User: The target is the putative HTH-type transcriptional regulator YdeP, from the Terrabacteria group.

Target sequence: MHKGDYQCQEPSCPTEVTVDVIGGKWKALILTFLLPGPRRFGEISRFLPHASKRMLTLQLRELEEDGVIHREIYKEVPPKVEYSLTPFGETLKPILLLMADWGEKYVGKKLKQLKQVESRTF

Starting minibinder: SEEDERQIARGHIKMLMEVVKDSPEFLNQATSLLERLDNGEVSAKEALKAVDKINDEYHEALDQ

Predicted complex (target, then binder):
């Protein structure tokens, strides 16, 4: 019972696997930014200014290691590096859209609750 | 789908609004863009191009 069989050997539910791959504050935002097409690191960094460049580098590395994004180096001076979704990463699109939709509904719900509290405090 | 592309563009505009929130001028541009997208005055593709342009101009202004 305390052996950790459930912790060590039991696979996480599929939802947890998805969270392990795209979870955290930055990975889903990075993937959303890549949905229209390839981006350079500078473009990603400037669009996510609250993530440090070190953090973005680590996040991009993990996404690449997980096979969700592709890093392409073009022969130029200086070299051009682009990040894009892999074909497998593209399958995350409906998930990312549903996350955005749910988030918008949540914000709407919270604003409605705040208005109700204001009405009651008169 | 067209609705999916519109949702992607909305997401990008909202990310832009967070980037430029300390600048009334650029925040007004992003807010206006969101309204035009929601009203059908611009396509998702046009909106995405505008997002990139506003973001570039914002960061260019910071470099001045």
């Amino acid at each position: 019972m305390h052996k950790g069989d459930y912790q060590c050997q039991e696979p996480s539910c599929p939802t947890e696997v998805t969270v392990d791959v795209i979870g955290g504050k930055w990975k889903a935002l990075i993937l959303t930014f890549l949905l229209p097409g390839p981006r350079r690191f500078g473009e990603i960094s400037r669009f996510l200014p609250h993530a440090s460049k070190r953090m973005l580098t680590l996040q991009l590395r993990e996404l690449e290691e997980d096979g969700v994004i592709h890093r392409e180096i073009y022969k130029e001076v200086p070299p051009k590096v682009e990040y894009s979704l892999t074909p497998f990463g593209e399958t995350l699109k409906p998930i990312l859209l549903l996350m955005a939709d749910w988030g918008e509904k949540y914000v709407g719900k919270k604003l409605k609750q705040l208005k109700q509290v204001e009405s009651r405090t008169f | 789908s067209e609705e999916d592309e519109r949702q992607i563009a909305r997401g990008h505009i909202k990310m832009l609004m967070e980037v430029v929130k300390d600048s009334p001028e650029f925040l007004n541009q992003a807010t206006s863009l969101l309204e035009r997208l929601d009203n059908g005055e611009v396509s998702a593709k046009e909106a995405l191009k505008a997002v990139d342009k506003i973001n570039d101009e914002y960061h260019e202004a910071l470099d001045q």

Expert: All structures and effects here come from computational predictions assessed at the binding interface, not from measurements.

User: What does Arg10→Gly do to the binder?

Expert: Predicted affinity is about the same, so the start remains the running best. Arg10, in helix 1, loses its salt bridge to target Glu104, which suggests that pairing is dispensable.

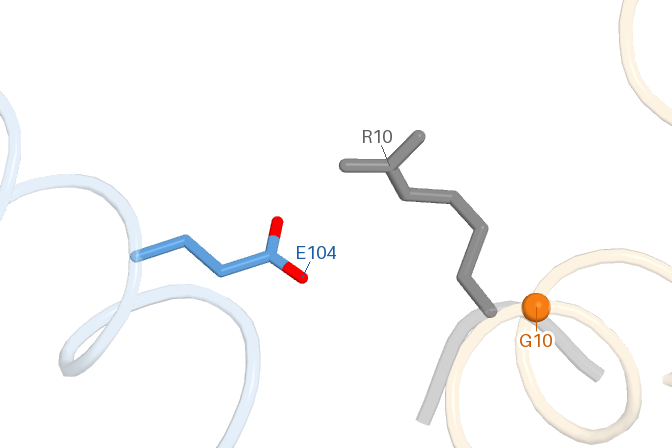
Arg10→Gly beside target Glu104, with the old side chain gray, the new one orange and target residues blue. In every panel, a dashed line is a polar contact in that particular model; some don't hold up in repeat predictions, and the text doesn't count them.

User: And His12→Asp + Asn55→Leu?

Expert: The pair is predicted to weaken binding. His12 in helix 1 rests against target Thr32, Phe33 and Pro36, and Asn55 in helix 3 against target Phe47. The variant has no reliable placement, so neither swap can be singled out.

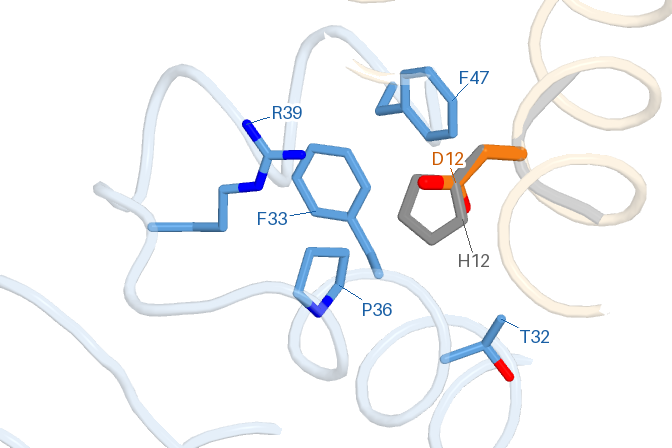
His12→Asp overlaid on the earlier pose, near target Thr32, Phe33 and Pro36.

User: What about His12→Arg + Lys14→Arg?

Expert: It comes out level in the prediction and is not kept. Arg12 hydrogen-bonds to target Phe33's backbone and contacts Phe33 and Phe47, but approaches the target's positive Arg39. Arg14 only grazes target Glu104, Lys14's salt-bridge partner. Gains and losses may cancel.

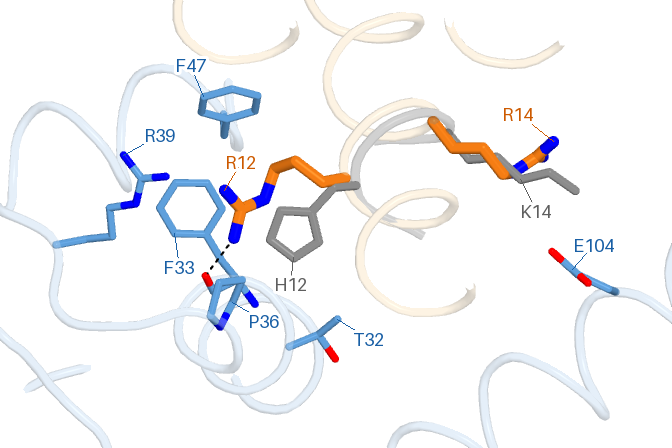
His12→Arg + Lys14→Arg with target Phe33, Arg39, Phe47 and Glu104.

User: How does Leu16→Lys fare?

Expert: Predicted affinity decreases. Lysine still touches target Phe47, as leucine does, but binder Val19 loses contact with that ring. A charge probably suits this nonpolar patch poorly.

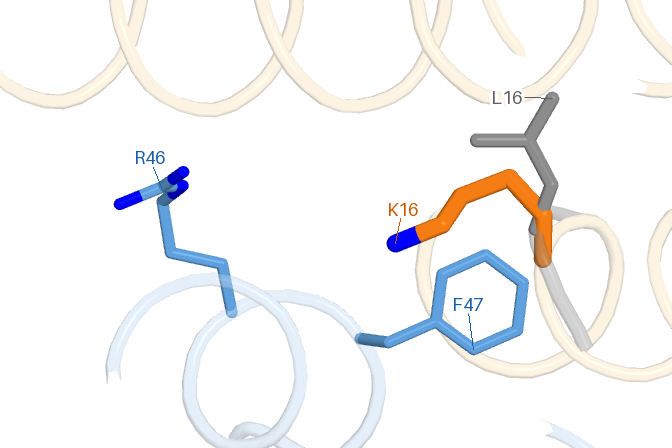
Leu16→Lys beside target Arg46 and Phe47.

User: And Asp4→Gly?

Expert: It is expected to hurt greatly. Asp4 lies against target Leu97, whereas the glycine design finds no dependable binding position. Removing the side chain may cost that contact and loosen the start of helix 1.

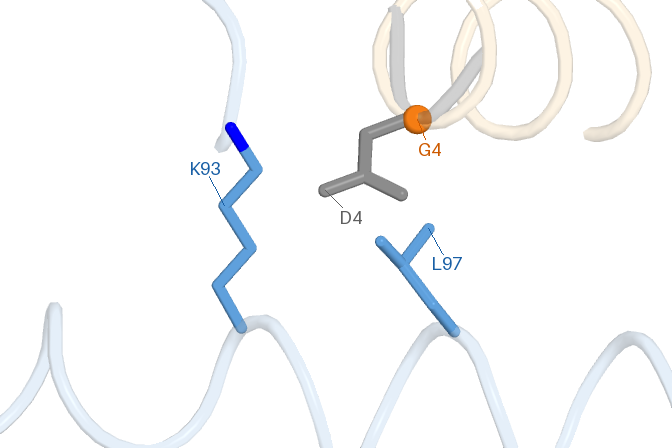
Asp4→Gly overlaid on the earlier pose, near target Lys93 and Leu97.

User: What happens with Glu18→Gln + Val19→Arg?

Expert: Predicted affinity is lower. Glu18 only brushes target His50, while Val19 nestles against target Phe47 and Pro49. Long, charged arginine may fit badly there, though the new arrangement is uncertain and the swaps are not separated.

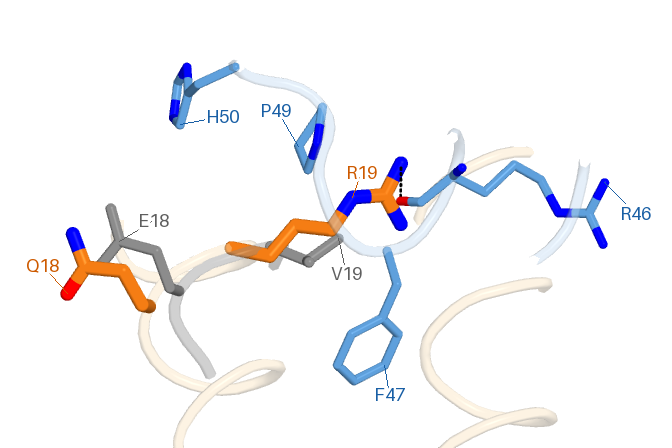
Glu18→Gln + Val19→Arg with target Phe47, Pro49 and His50.

User: And Glu5→Lys + Met15→Gln?

Expert: This design comes out far behind in the prediction, with no trustworthy pose. One swap reverses the charge that pairs with target Lys93; the other makes the contact with target Phe33 and Phe47 polar. Either could be responsible.

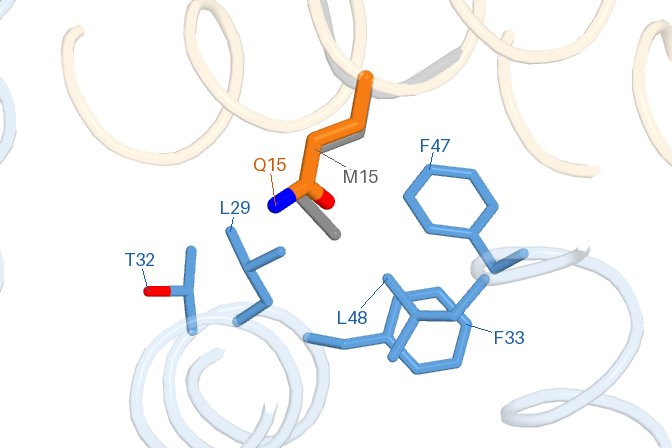
Met15→Gln overlaid on the earlier pose, near target Phe33 and Phe47.

User: What does Met15→Tyr do?

Expert: It is predicted to weaken binding sharply. Flexible methionine fits against target Phe33 and Phe47, but with tyrosine the binder cannot be placed reliably. A rigid ring with a polar tip may match this surface less well.

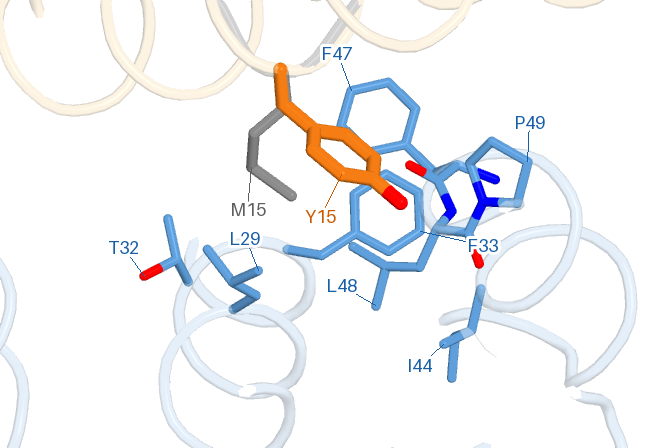
Met15→Tyr overlaid on the earlier pose, near target Leu29, Phe33 and Phe47.

User: And His12→Met + Met15→Tyr?

Expert: Predicted affinity decreases, though less than with tyrosine alone. Met12 contacts target Phe33 and Phe47, giving up Thr32 and Pro36, while Tyr15 meets target Leu29 and Phe33. Met12 may partly compensate by covering the Phe47 ring that binder position 15 leaves.

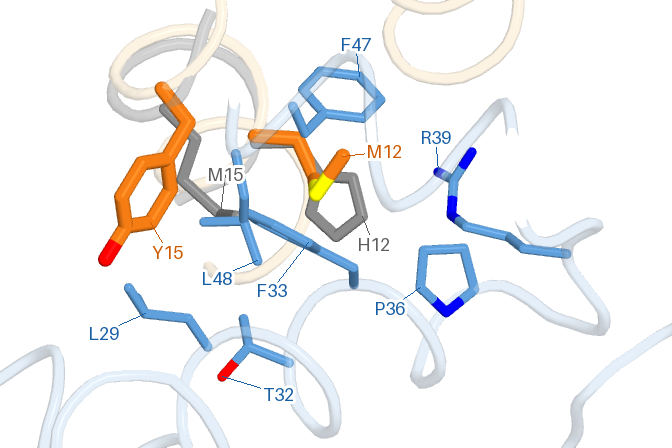
His12→Met + Met15→Tyr with target Leu29, Phe33 and Phe47.

User: How about Arg10→Met + Leu48→Lys?

Expert: Predicted affinity is much lower, and the binding geometry is unresolved. Arg10's bridge to target Glu104 seems expendable, so the likelier cause is the charge replacing Leu48, in helix 3, against the target's nonpolar Pro36.

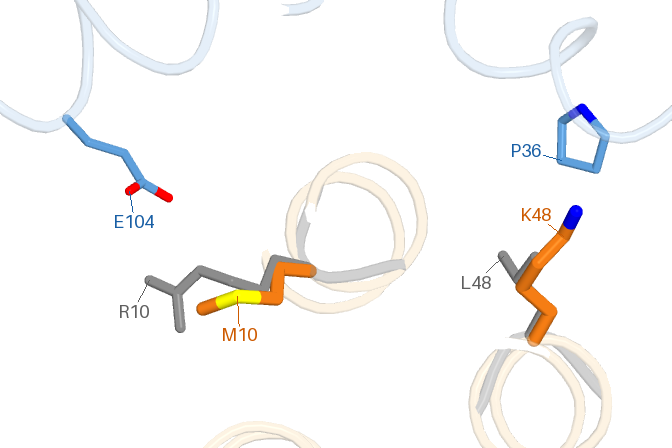
Arg10→Met + Leu48→Lys overlaid on the earlier pose, near target Glu104 and Pro36.

User: And Asp4→Phe + His12→Ile + Met15→Leu?

Expert: Together they are expected to hurt badly. The original residues touch target Leu97, Thr32, Phe33, Pro36 and Phe47. All the replacements are hydrophobic, yet no convincing pose emerges, so contacts cannot explain the loss.

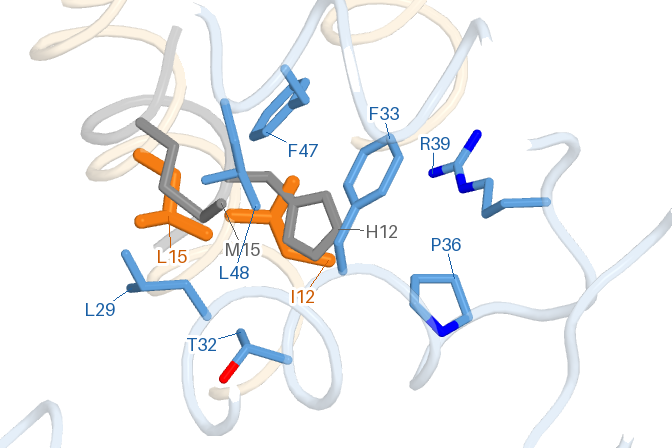
His12→Ile + Met15→Leu with target Thr32, Phe33, Pro36 and Phe47.

User: What about His59→Asp?

Expert: Predicted affinity decreases steeply. His59, in helix 3, leans on target Arg46 and hydrogen-bonds to its backbone. Despite its complementary charge, aspartate may be too short to do the same, though the variant's placement is uncertain.

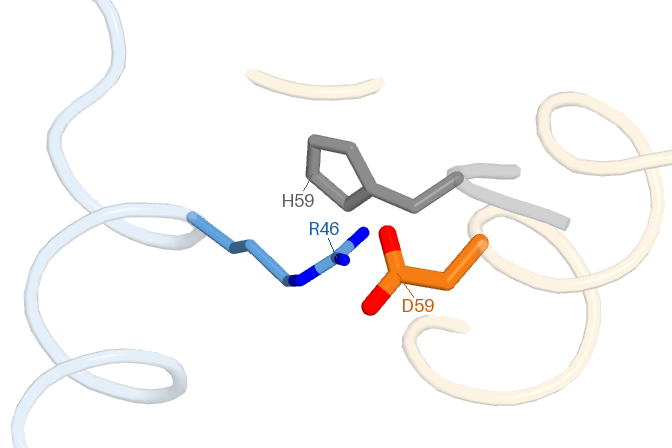
His59→Asp beside target Arg46.

User: And Lys14→Phe?

Expert: It is predicted to strengthen binding and becomes the running best. This helix 1 position trades a salt bridge with target Glu104 for packing against it. The ring may cover glutamate's nonpolar stem, while binder Arg10 still pairs with its charge.

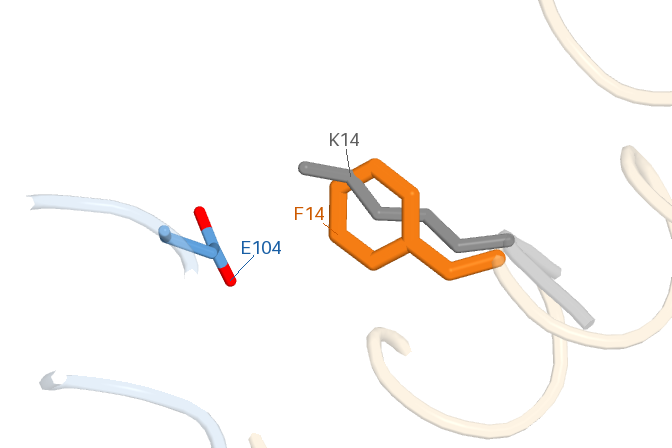
Lys14→Phe beside target Glu104.

User: On that background, what does Ile8→Leu + Met15→Gln + Asn55→Gly do?

Expert: It falls far behind in the prediction. Leu8 keeps target Leu35 but exchanges Pro36 for Leu97. Gln15 touches target Phe47 and hydrogen-bonds to its backbone, yet binder positions 55 and 51 both lose that residue, and binder Asp4 loses target Lys93. Thinner packing around Phe47 may matter, but no swap is isolated.

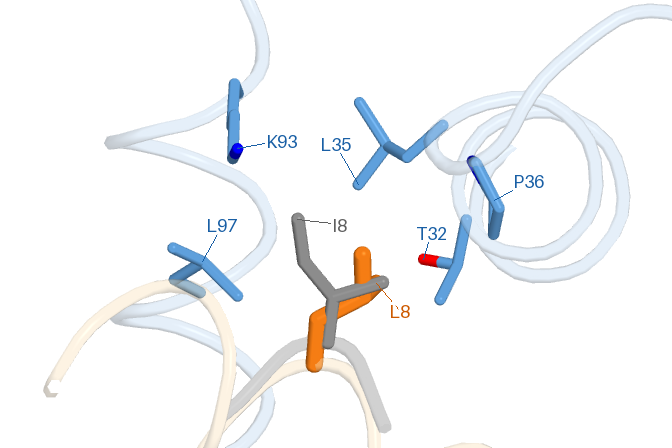
Ile8→Leu with target Leu35, Pro36 and Leu97.

User: And Arg10→Tyr + Glu18→Tyr + Asp52→Leu?

Expert: Predicted affinity is far lower. The swaps remove salt bridges from Arg10 to target Glu104 and from Asp52, in helix 3, to target Arg39; Glu18 hardly reaches target His50. Losing Asp52 is a plausible cause, but there is no settled pose to support it.

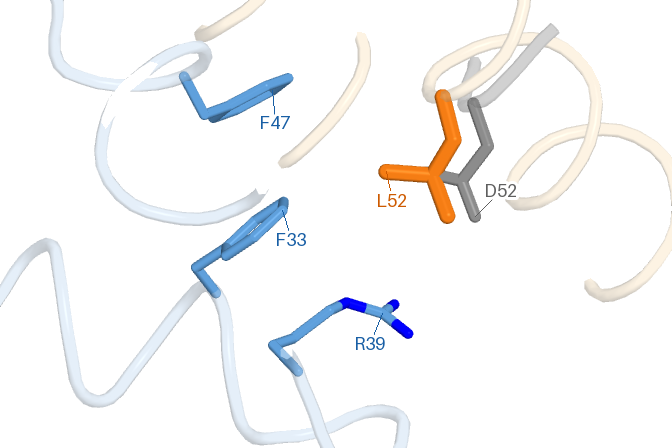
Asp52→Leu with target Phe33, Arg39 and Phe47.

User: How does Gln7→Arg + Asp22→Gly fare?

Expert: Predicted affinity increases, and both swaps join the running best. Gln7 in helix 1 only skims target Leu97, whereas arginine lies along it and forms a salt bridge with target Asp101. That probably explains the gain, since binder loop position 22 makes no lasting contact either way, though an indirect effect remains possible.

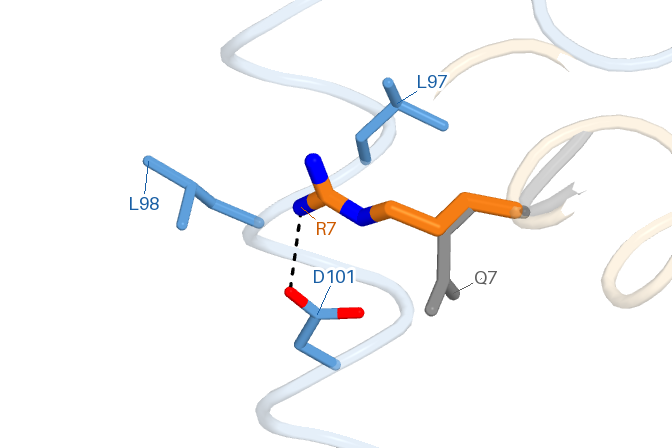
Gln7→Arg with target Leu97, Leu98 and Asp101.

User: And Arg7→Tyr + Arg10→Lys?

Expert: This is predicted to weaken binding greatly. Lys10 preserves the bridge to target Glu104. Tyr7 touches target Asp101 but loses both the charge pairing and the contact with target Leu97, making it the likelier cause.

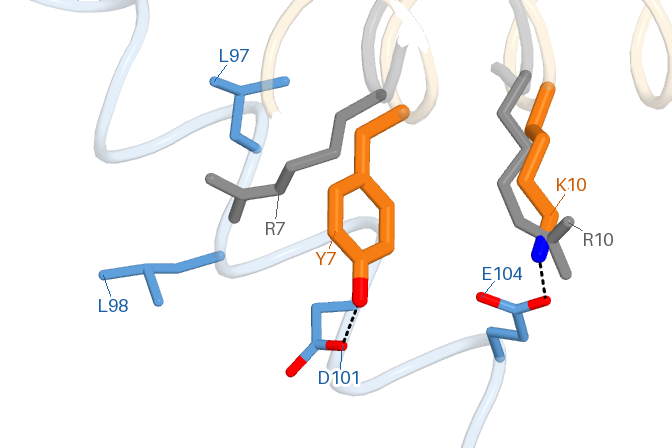
Arg7→Tyr + Arg10→Lys with target Leu97, Asp101 and Glu104.

User: What about Gly11→Ala + His12→Leu + Lys53→Arg?

Expert: It comes out ahead in the prediction, and all three swaps are kept. Leu12 retains histidine's packing against target Thr32, Phe33 and Pro36 without its hydrogen bond to Phe33's backbone. Ala11 just reaches target Thr32, and binder position 53 stays off the interface. Binder Ile8 gains target Leu97, Asp4 trades Leu97 for a salt bridge with target Lys93, and Met15 loses target Phe33. Leucine may suit the nonpolar patch and alanine may steady the helix, but their shares are unknown.

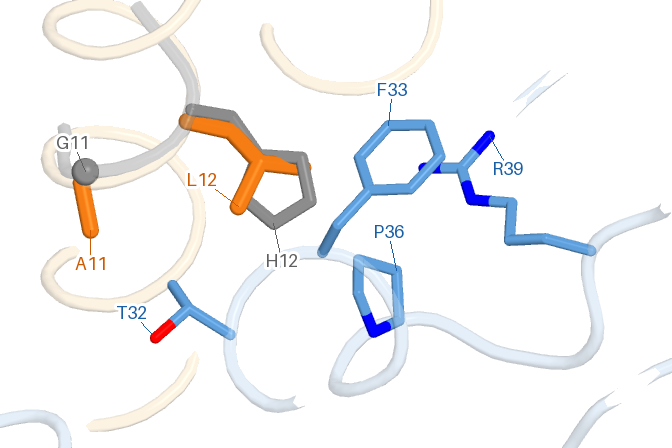
Gly11→Ala + His12→Leu with target Thr32, Phe33 and Pro36.

User: Which design is best overall?

Expert: That last one, whose predicted affinity is far higher than the start's. It carries Gln7→Arg + Gly11→Ala + His12→Leu + Lys14→Phe + Asp22→Gly + Lys53→Arg.

Final sequence: SEEDERRIARALIFMLMEVVKGSPEFLNQATSLLERLDNGEVSAKEALKAVDRINDEYHEALDQ

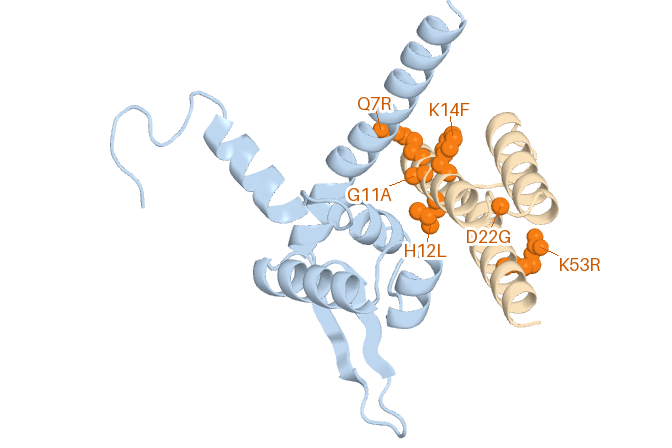
The final complex, with the target pale blue, the binder pale orange and side chains that differ from the start as orange spheres.

User: What does this target want from a binder?

Expert: The predictions favor nonpolar side chains at binder Ile8, Leu12, Met15, Leu16, Val19, Leu48 and Val51, covering the target surface around Phe33, Pro36 and Phe47, with binder Asn55 alongside. Shape seems to matter too, since every design replacing Met15 falls behind.

Around that core, they favor Arg7 reaching across target Leu97 to Asp101, Phe14 against target Glu104, and keeping Asp4, Asp52 and His59 opposite target Lys93, Arg39 and Arg46, respectively. Binder position 10 appears more tolerant.

They argue against glycine at binder position 4, tyrosine at 15, lysine at 16 and aspartate at 59. Positive charges at 19 and 48 also look unfavorable, though that evidence comes only from combined swaps.